# Mutating a minibinder against a DUF1795 protein

The target is a DUF1795 domain-containing protein from Methylobacterium.

Target sequence: MPMSRSSRGGLPILVTGMLLCGPASAGSPVQHYSNDRFGFSVDLPAELIAEPPPDNGDGQAFHAPDNTLRVTVSGLNNALDQTLTDFIASDRARCRHQPPDYLLERPDRIVFSCMTADGILYQKTIRSGRGTDTAFVSLRIRYPASEKARWQAAVVTASNTFRILASARER

Starting binder: NDEEILNLSDEKFEGFLDYASLKIHMSFDLSGKQKKQVKELKEKIYEIKSKEEALEKLKEIIEKYR

Predicted complex (target, then binder):
């Protein structure tokens, strides 16, 4: 029985194409939010309506015109000297099941998604700064489970573009 | 394309892994058992030092669960 001498160099093109082609909705219009106080930014669907900004400038809330997507972005100084895990504990506790359906834990960031009493929560929290100048910035997205297919691309885009700005890293 | 991915800096390669992890979760119809299996496999990928090996393992996950 002849065995192929080719050592698995021919990985499926579909795998590479899937990751590189991106979603067909990658060209959907976005609005850019930037927060100078905490030094972060994100791209969100252009159709979202910004709610009145909070007085202290710590973030912004948005909603779709039909209220099927709600987004909050915010920063908070780490006055309590918490770890990332400690900081997100109350948000994570809202999940109906543990562990969350999606969980990514890295030294500088935690991402999770789960069903809550109010629908699906997707959260990405990033720690910025060092020592006594530490802050947490959070992207929180909520939508009904029935709307997952509709908002999937927006969640991916928001998560991929939610980041600490270089100026904030230097502080 | 693989060459572009493999030439990313370490920081950008880790960002690519984050992107891929989320795309798998959002795009595949995984059962609860499959989500646990994929989570465990993805966690191991972040510990792989070779970008070539890490990318190969990621592609194996995609092929197996797609």
């Amino acid at each position: 029985m002849p065995m192929s001498r080719s050592s698995r160099g021919g990985l499926p093109i579909l795998v590479t194409g899937m990751l590189l082609c991106g979603p067909a909705s990658a060209g959907s219009p976005v609005q850019h939010y930037s927060n100078d106080r905490f030094g972060f930014s994100v791209d969100l669907p252009a159709e979202l309506i910004a709610e009145p900004p909070p007085d202290n400038g710590d973030g912004q809330a948005f909603h779709a015109p039909d209220n099927t997507l709600r987004v909050t972005v915010s920063g908070l100084n780490n006055a309590l000297d918490q770890t990332l895990t400690d900081f997100i504990a109350s948000d994570r506790a809202r999940c109906r099941h543990q562990p969350p359906d999606y969980l990514l834990e890295r030294p500088d960031r935690i991402v999770f998604s789960c069903m809550t009493a109010d629908g699906i929560l997707y959260q990405k929290t990033i720690r910025s700064g060092r020592g006594t100048d530490t802050a947490f910035v959070s992207l929180r997205i909520r939508y009904p489970a029935s709307e997952k297919a509709r908002w999937q691309a927006a969640v991916v885009t928001a998560s991929n573009t939610f980041r600490i700005l270089a100026s904030a890293r230097e502080r | 394309n693989d060459e572009e991915i493999l030439n990313l800096s370490d920081e950008k390669f880790e960002g690519f892994l984050d992107y891929a992890s989320l795309k798998i979760h959002m795009s595949f119809d995984l059962s609860g058992k499959q989500k646990k299996q994929v989570k465990e496999l993805k966690e191991k990928i972040y510990e792989i030092k070779s970008k070539e090996e890490a990318l190969e393992k990621l592609k194996e996950i995609i092929e197996k669960y797609r």

All structures and binding effects here are computed, not measured.

## Variant 1: L22→Y + K42→G

Q: With L22→Y + K42→G, would the binder hold the target more firmly?

A: No, far less firmly, the prediction says, so the starting design remains the current lead. Binder L22, in helix 2, nestles against the target's Y102, Y122 and V156, while K42, in helix 3, grazes that same Y102. The variant has no reliable placement. Tyrosine may crowd the site, or glycine may weaken its helix.

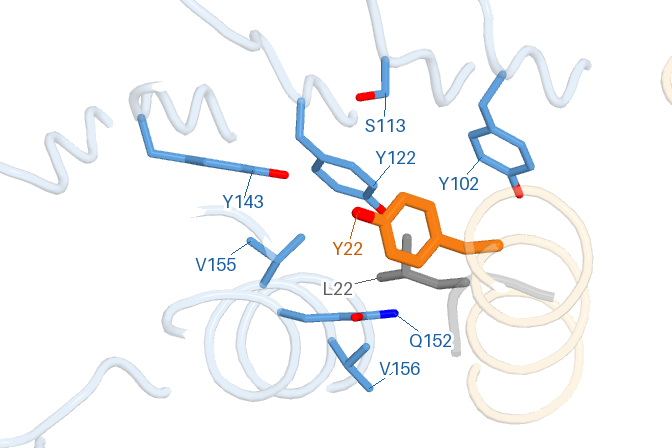
L22→Y, with the old side chain gray, the new one orange, and target residues including Y102, Y122 and V156 blue. Each close-up shows one of several predicted models, with close polar atoms joined by dashes; the text counts only contacts that most of the models share.

## Variant 2: S21→W

Q: True or false: S21→W boosts affinity.

A: False; predicted affinity drops sharply. Binder S21, in helix 2, hydrogen-bonds to target Y102. With tryptophan no convincing complex emerges, perhaps because the ring cannot fit where a small hydroxyl does.

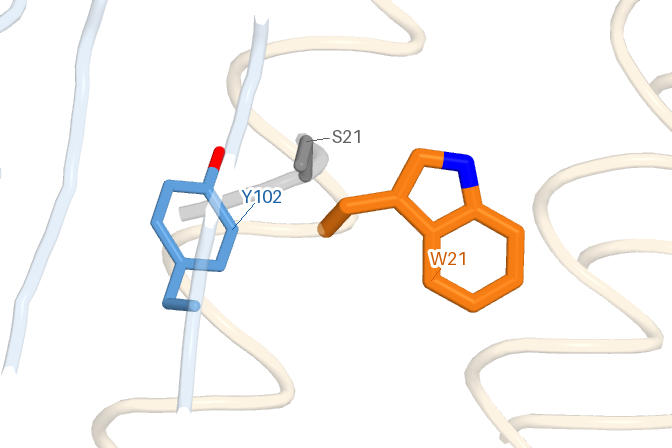
S21→W beside target Y102.

## Variant 3: D2→S + H25→Y

Q: Does D2→S + H25→Y raise, lower or preserve binding?

A: It greatly lowers predicted binding, leaving the pose uncertain. Binder H25, in helix 2, rests against target D101 and Y102, whereas D2, in helix 1, has no steady partner. That makes the larger tyrosine the likelier cause.

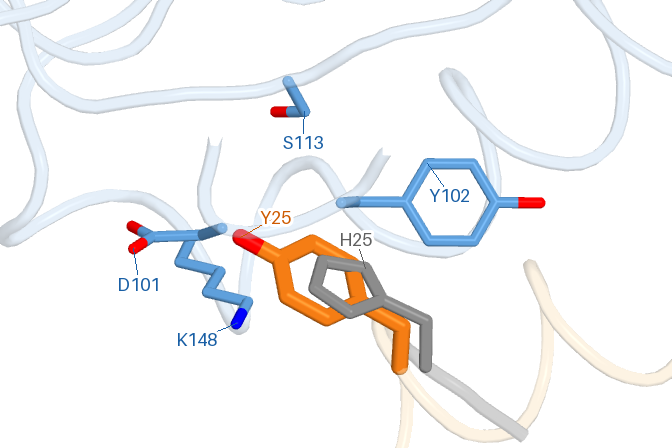
H25→Y near target D101, Y102 and K148.

## Variant 4: D2→Q + S27→N

Q: Could D2→Q + S27→N cost the binder some grip?

A: Yes, the modelled grip loosens severely, and no dependable pose remains. Binder D2 has no lasting contact and S27, in helix 2, only brushes target Q152, so the contacts do not explain the loss.

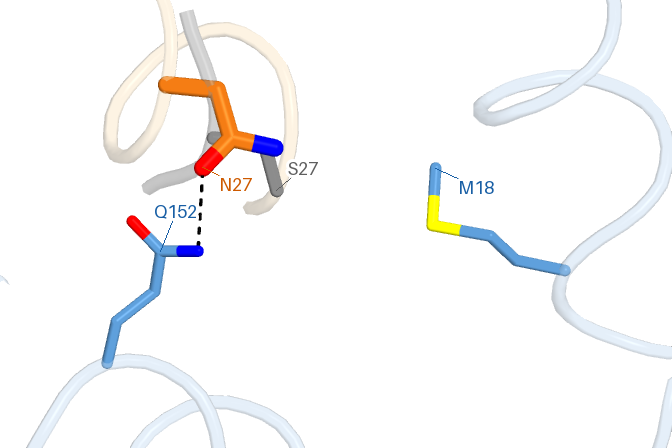
S27→N near target M18 and Q152.

## Variant 5: N1→F + H25→S

Q: Does N1→F + H25→S retain, exceed or fall short of the current lead's binding?

A: It is predicted to fall far short, with no trustworthy placement. The binder's terminal N1 merely skims target T16. Removing the H25 ring from target D101 and Y102 probably matters more, though neither mutation is tested alone.

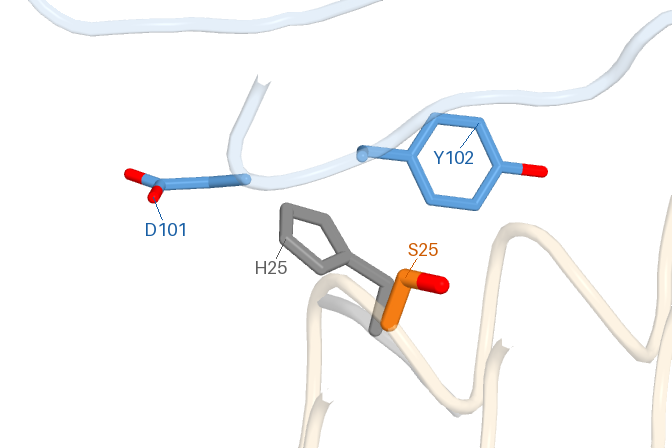
H25→S laid onto the earlier design's pose, with target D101 and Y102.

## Variant 6: K12→E + K23→Y

Q: Evaluate K12→E + K23→Y: better binder, worse or equivalent?

A: A far better predicted binder, and now the current lead. Both positions lie in helix 2. Position 12, previously unengaged, lightly touches target L11, and position 23 trades target V156 for L20. The pose shifts, adding a backbone hydrogen bond from binder L22 to target Y102 and parting binder I62 from target L19. An aromatic ring plausibly suits the greasy L20, but either mutation could be responsible.

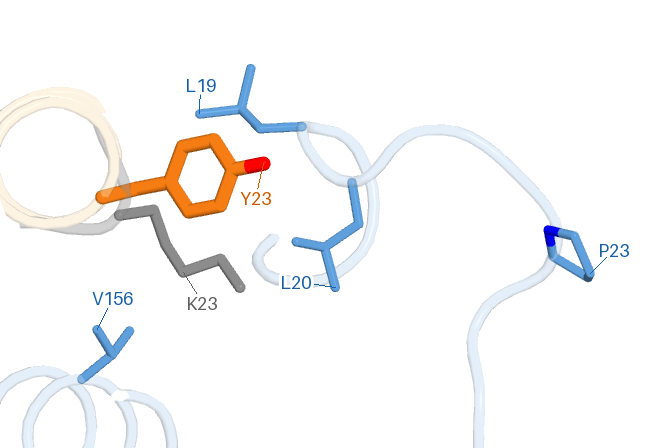
K23→Y near target L19, L20 and V156.

## Variant 7: G15→E

Q: Would G15→E give the binder a firmer hold?

A: No, a much weaker one is predicted, and the pose is unresolved. Binder G15, in helix 2, just reaches target L11. A charged side chain may fit poorly so near that leucine.

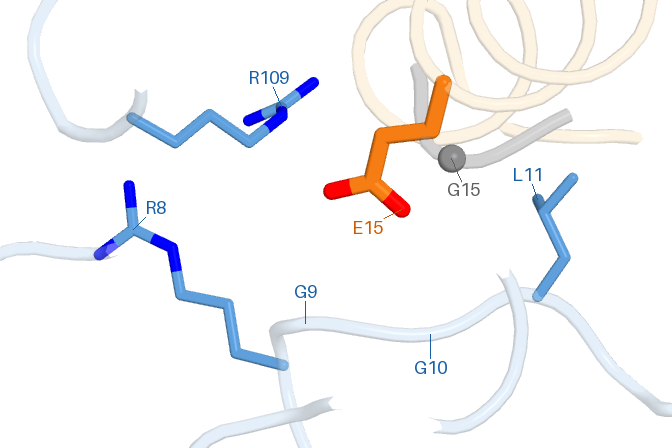
G15→E near target G10, L11 and R109.

## Variant 8: D18→V + Y19→Q

Q: True or false: D18→V + Y19→Q increases affinity.

A: False; computed affinity plunges, and the binder cannot be placed reliably. In helix 2, D18 touches target L104 and forms a salt bridge with R109, while binder Y19 lies against target V156 and N160. Valine lacks the charge and glutamine the ring; either loss could matter.

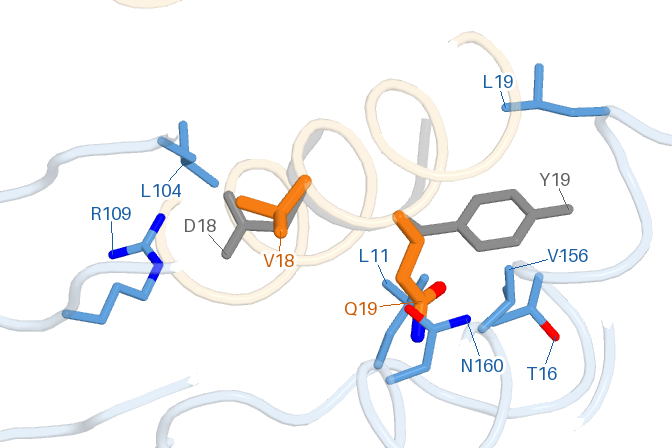
D18→V + Y19→Q laid onto the earlier design's pose, with target L104, R109, V156 and N160.

## Variant 9: G15→E + M26→N

Q: Is binding raised, lowered or preserved by G15→E + M26→N?

A: Predicted binding is lowered steeply, with no credible pose. Binder M26, in helix 2, sits among target K148, Q152, V155 and V156. Short, polar asparagine probably fills that space badly, but G15→E is already damaging alone.

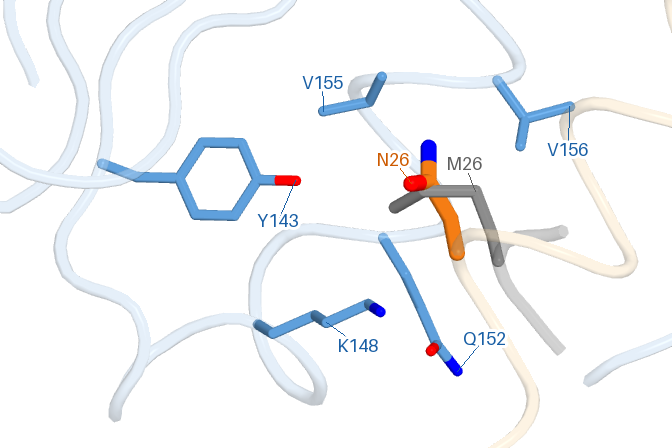
M26→N among target K148, Q152, V155 and V156.

## Variant 10: G15→I

Q: Could G15→I weaken the grip?

A: Yes, the predicted grip loosens greatly. Isoleucine presses against target L11, which glycine scarcely reaches, yet the added contact brings no benefit. With glutamate also failing, the problem may be bulk itself.

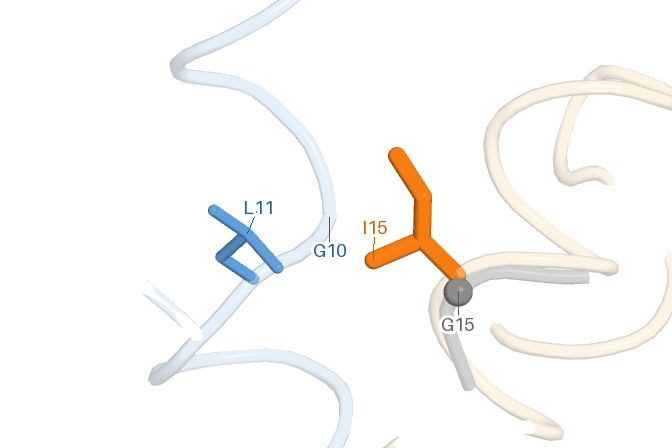
G15→I beside target G10 and L11.

## Variant 11: I5→V

Q: Does I5→V match, exceed or trail the current lead?

A: It roughly matches its predicted binding and is not kept. In helix 1, valine sits more snugly against target V15 than isoleucine does, to no evident advantage.

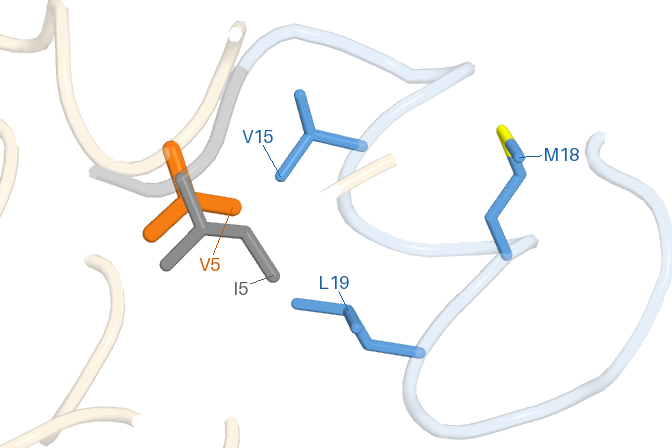
I5→V near target V15, M18 and L19.

## Variant 12: E11→D + G15→E

Q: Is E11→D + G15→E a better, worse or equivalent binder?

A: Far worse, by prediction. Binder E11, in helix 2, forms a salt bridge with target R169 that the shorter aspartate loses. Binder E15 meets target L11, and the pose shifts. New contacts appear, including a salt bridge from binder D18 to target R106, but binder E14 and S21 lose their bonds to target R109 and Y102, respectively. G15→E alone could account for the decline.

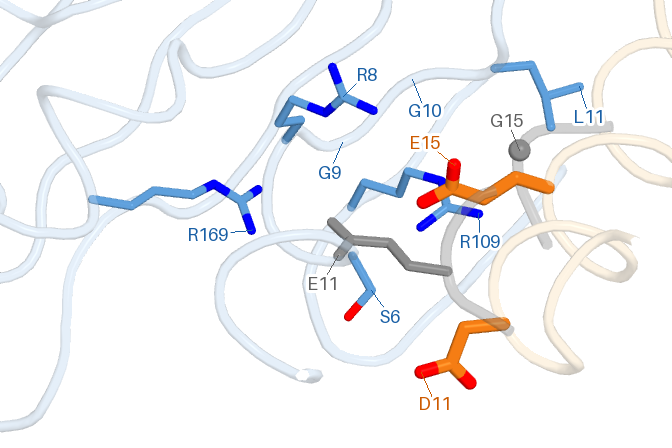
E11→D + G15→E with target L11, R109 and R169.

## Variant 13: S27→F

Q: With S27→F, would the binder hold on more firmly?

A: Yes, a firmer hold is predicted, and this becomes the current lead. Serine, by now hydrogen-bonded to target Q152, gives way to a ring spanning Q152, A153 and V156. Covering that helix surface apparently outweighs the lost bond. Binder Y23 also reaches target G22, and binder M26 swaps its packing against target K148 for a backbone hydrogen bond.

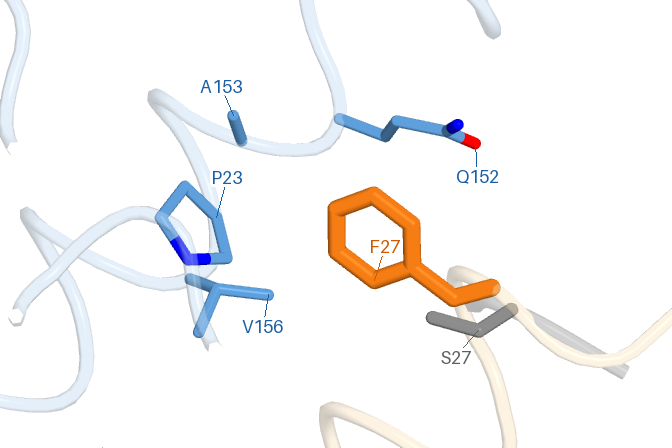
S27→F near target Q152, A153 and V156.

## Variant 14: D18→E + M26→Q

Q: True or false: D18→E + M26→Q improves affinity.

A: False; expected affinity falls a long way. Binder E18 keeps the bridge to target R109 and adds one to K124, while binder Q26 hydrogen-bonds to target Y143. However, binder E11 loses target R169, and E14 stops leaning on target R109. The longer acid may disturb its neighbors, or glutamine may be too polar beside target V155 and V156.

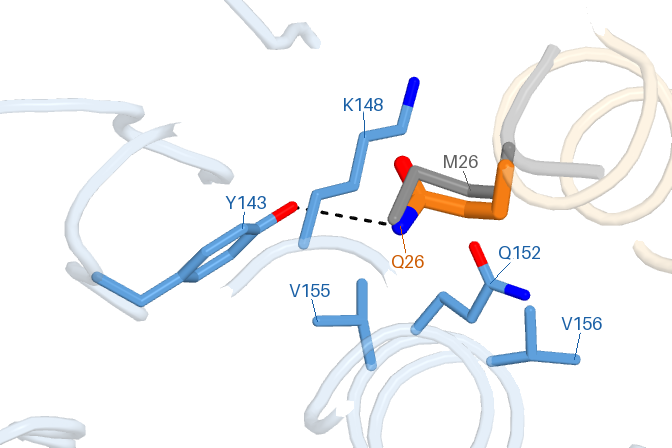
M26→Q with target Y143, V155 and V156.

## Variant 15: Q37→E + E43→D

Q: Does Q37→E + E43→D raise, lower or preserve binding?

A: It raises predicted binding, and both mutations join the current lead. Neither helix 3 position steadily contacts the target, before or after. Binder K42 gains a hydrogen bond to the backbone of target L103, so the benefit may be indirect.

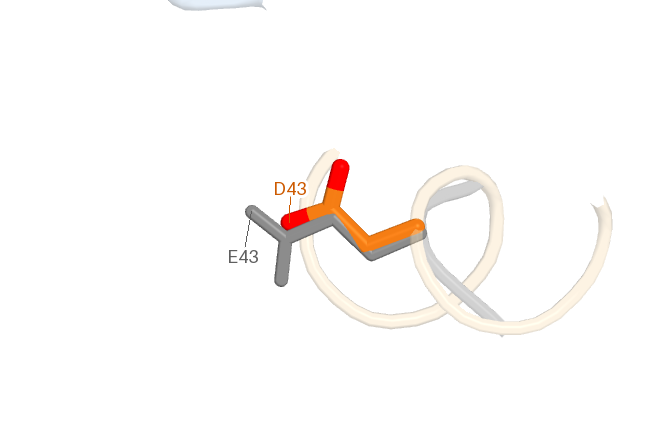
E43→D, with no target residue close enough to draw.

## Variant 16: I5→V + E14→R

Q: Could I5→V + E14→R cost some grip?

A: Yes, much of the modelled grip goes. Binder E14, in helix 2, forms salt bridges with target R106 and R109; arginine loses both and is probably repelled. Position 5 slips off target V15, and binder K42 loses its hydrogen bond. Since I5→V alone is about neutral in variant 11, charge reversal is the likely cause.

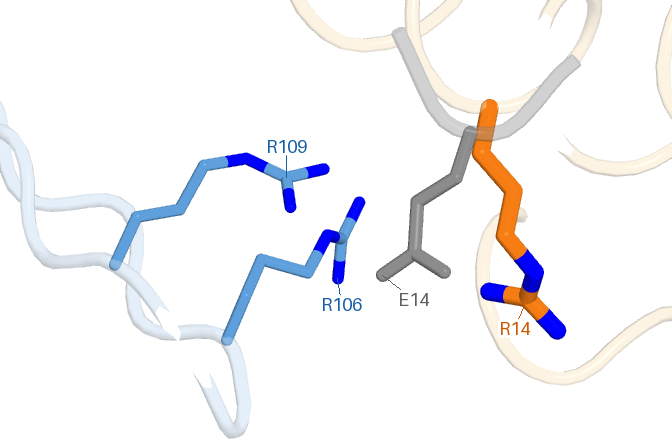
E14→R near target R106 and R109.

## Variant 17: N1→D + Y19→L

Q: Does N1→D + Y19→L retain, exceed or fall short of the current lead's binding?

A: It retains about the same predicted binding, so the current lead stands. Position 1 has no steady partner either way. Leucine at 19 keeps target N160 but gives up L20 and V156, while binder L8 gains target L14 and binder I62 loses its restored contact with target L19. The ring seems dispensable here.

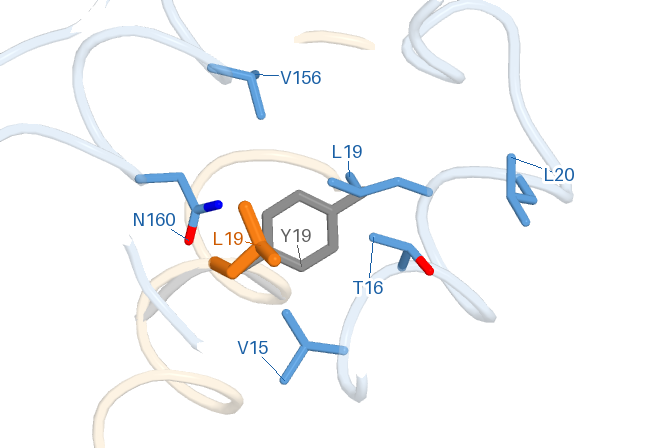
Y19→L near target L20, V156 and N160.

## Variant 18: D18→Y + Y23→M

Q: Evaluate D18→Y + Y23→M: better, worse or equivalent?

A: A far worse predicted binder, with no settled pose. The mutations remove both the acid paired with target R109 and the ring resting on target L20, and their effects cannot be separated.

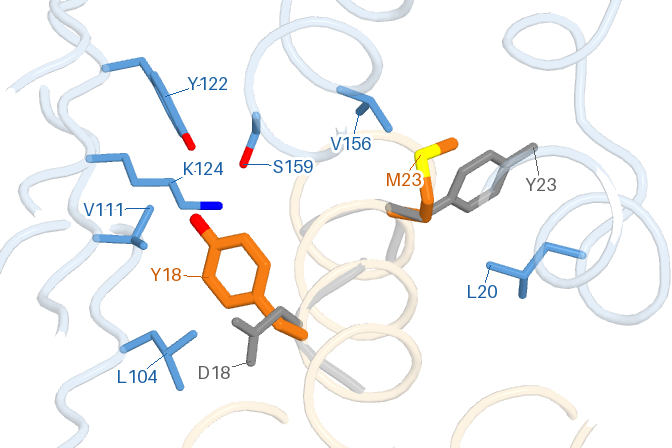
D18→Y + Y23→M laid onto the earlier design's pose, with target L20, L104 and V156.

## The final design and what the target wants

The best design is variant 15, carrying K12→E + K23→Y + S27→F + Q37→E + E43→D. It is predicted to bind far better than the start, with a confidently modelled interface.

Final sequence: NDEEILNLSDEEFEGFLDYASLYIHMFFDLSGKQKKEVKELKDKIYEIKSKEEALEKLKEIIEKYR

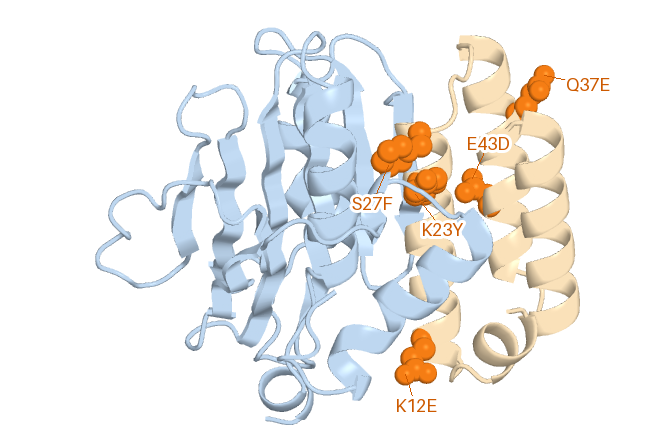
The final complex, with the target pale blue, the binder pale orange and side chains that differ from the start as orange spheres.

The predictions favor an interface carried by binder helix 2. Its acids E11, E14 and D18 pair with the target's arginines R169, R106 and R109. Further along, hydrophobic or aromatic side chains at 19, 22, 23, 26 and 27 cover target L20, Y102 and the helix around V156, while the small S21 and the H25 ring also meet Y102. Helix 3 adds support, with K35, K39, K42 and Y46 along the target strand from D101 to R106.

The predictions argue against replacing glycine at binder position 15, adding bulk at 21 or putting positive charge at 14. Less certainly, because the evidence comes from paired mutations, they favor keeping D18, L22, H25 and M26. Extra contacts alone do not ensure better predicted binding.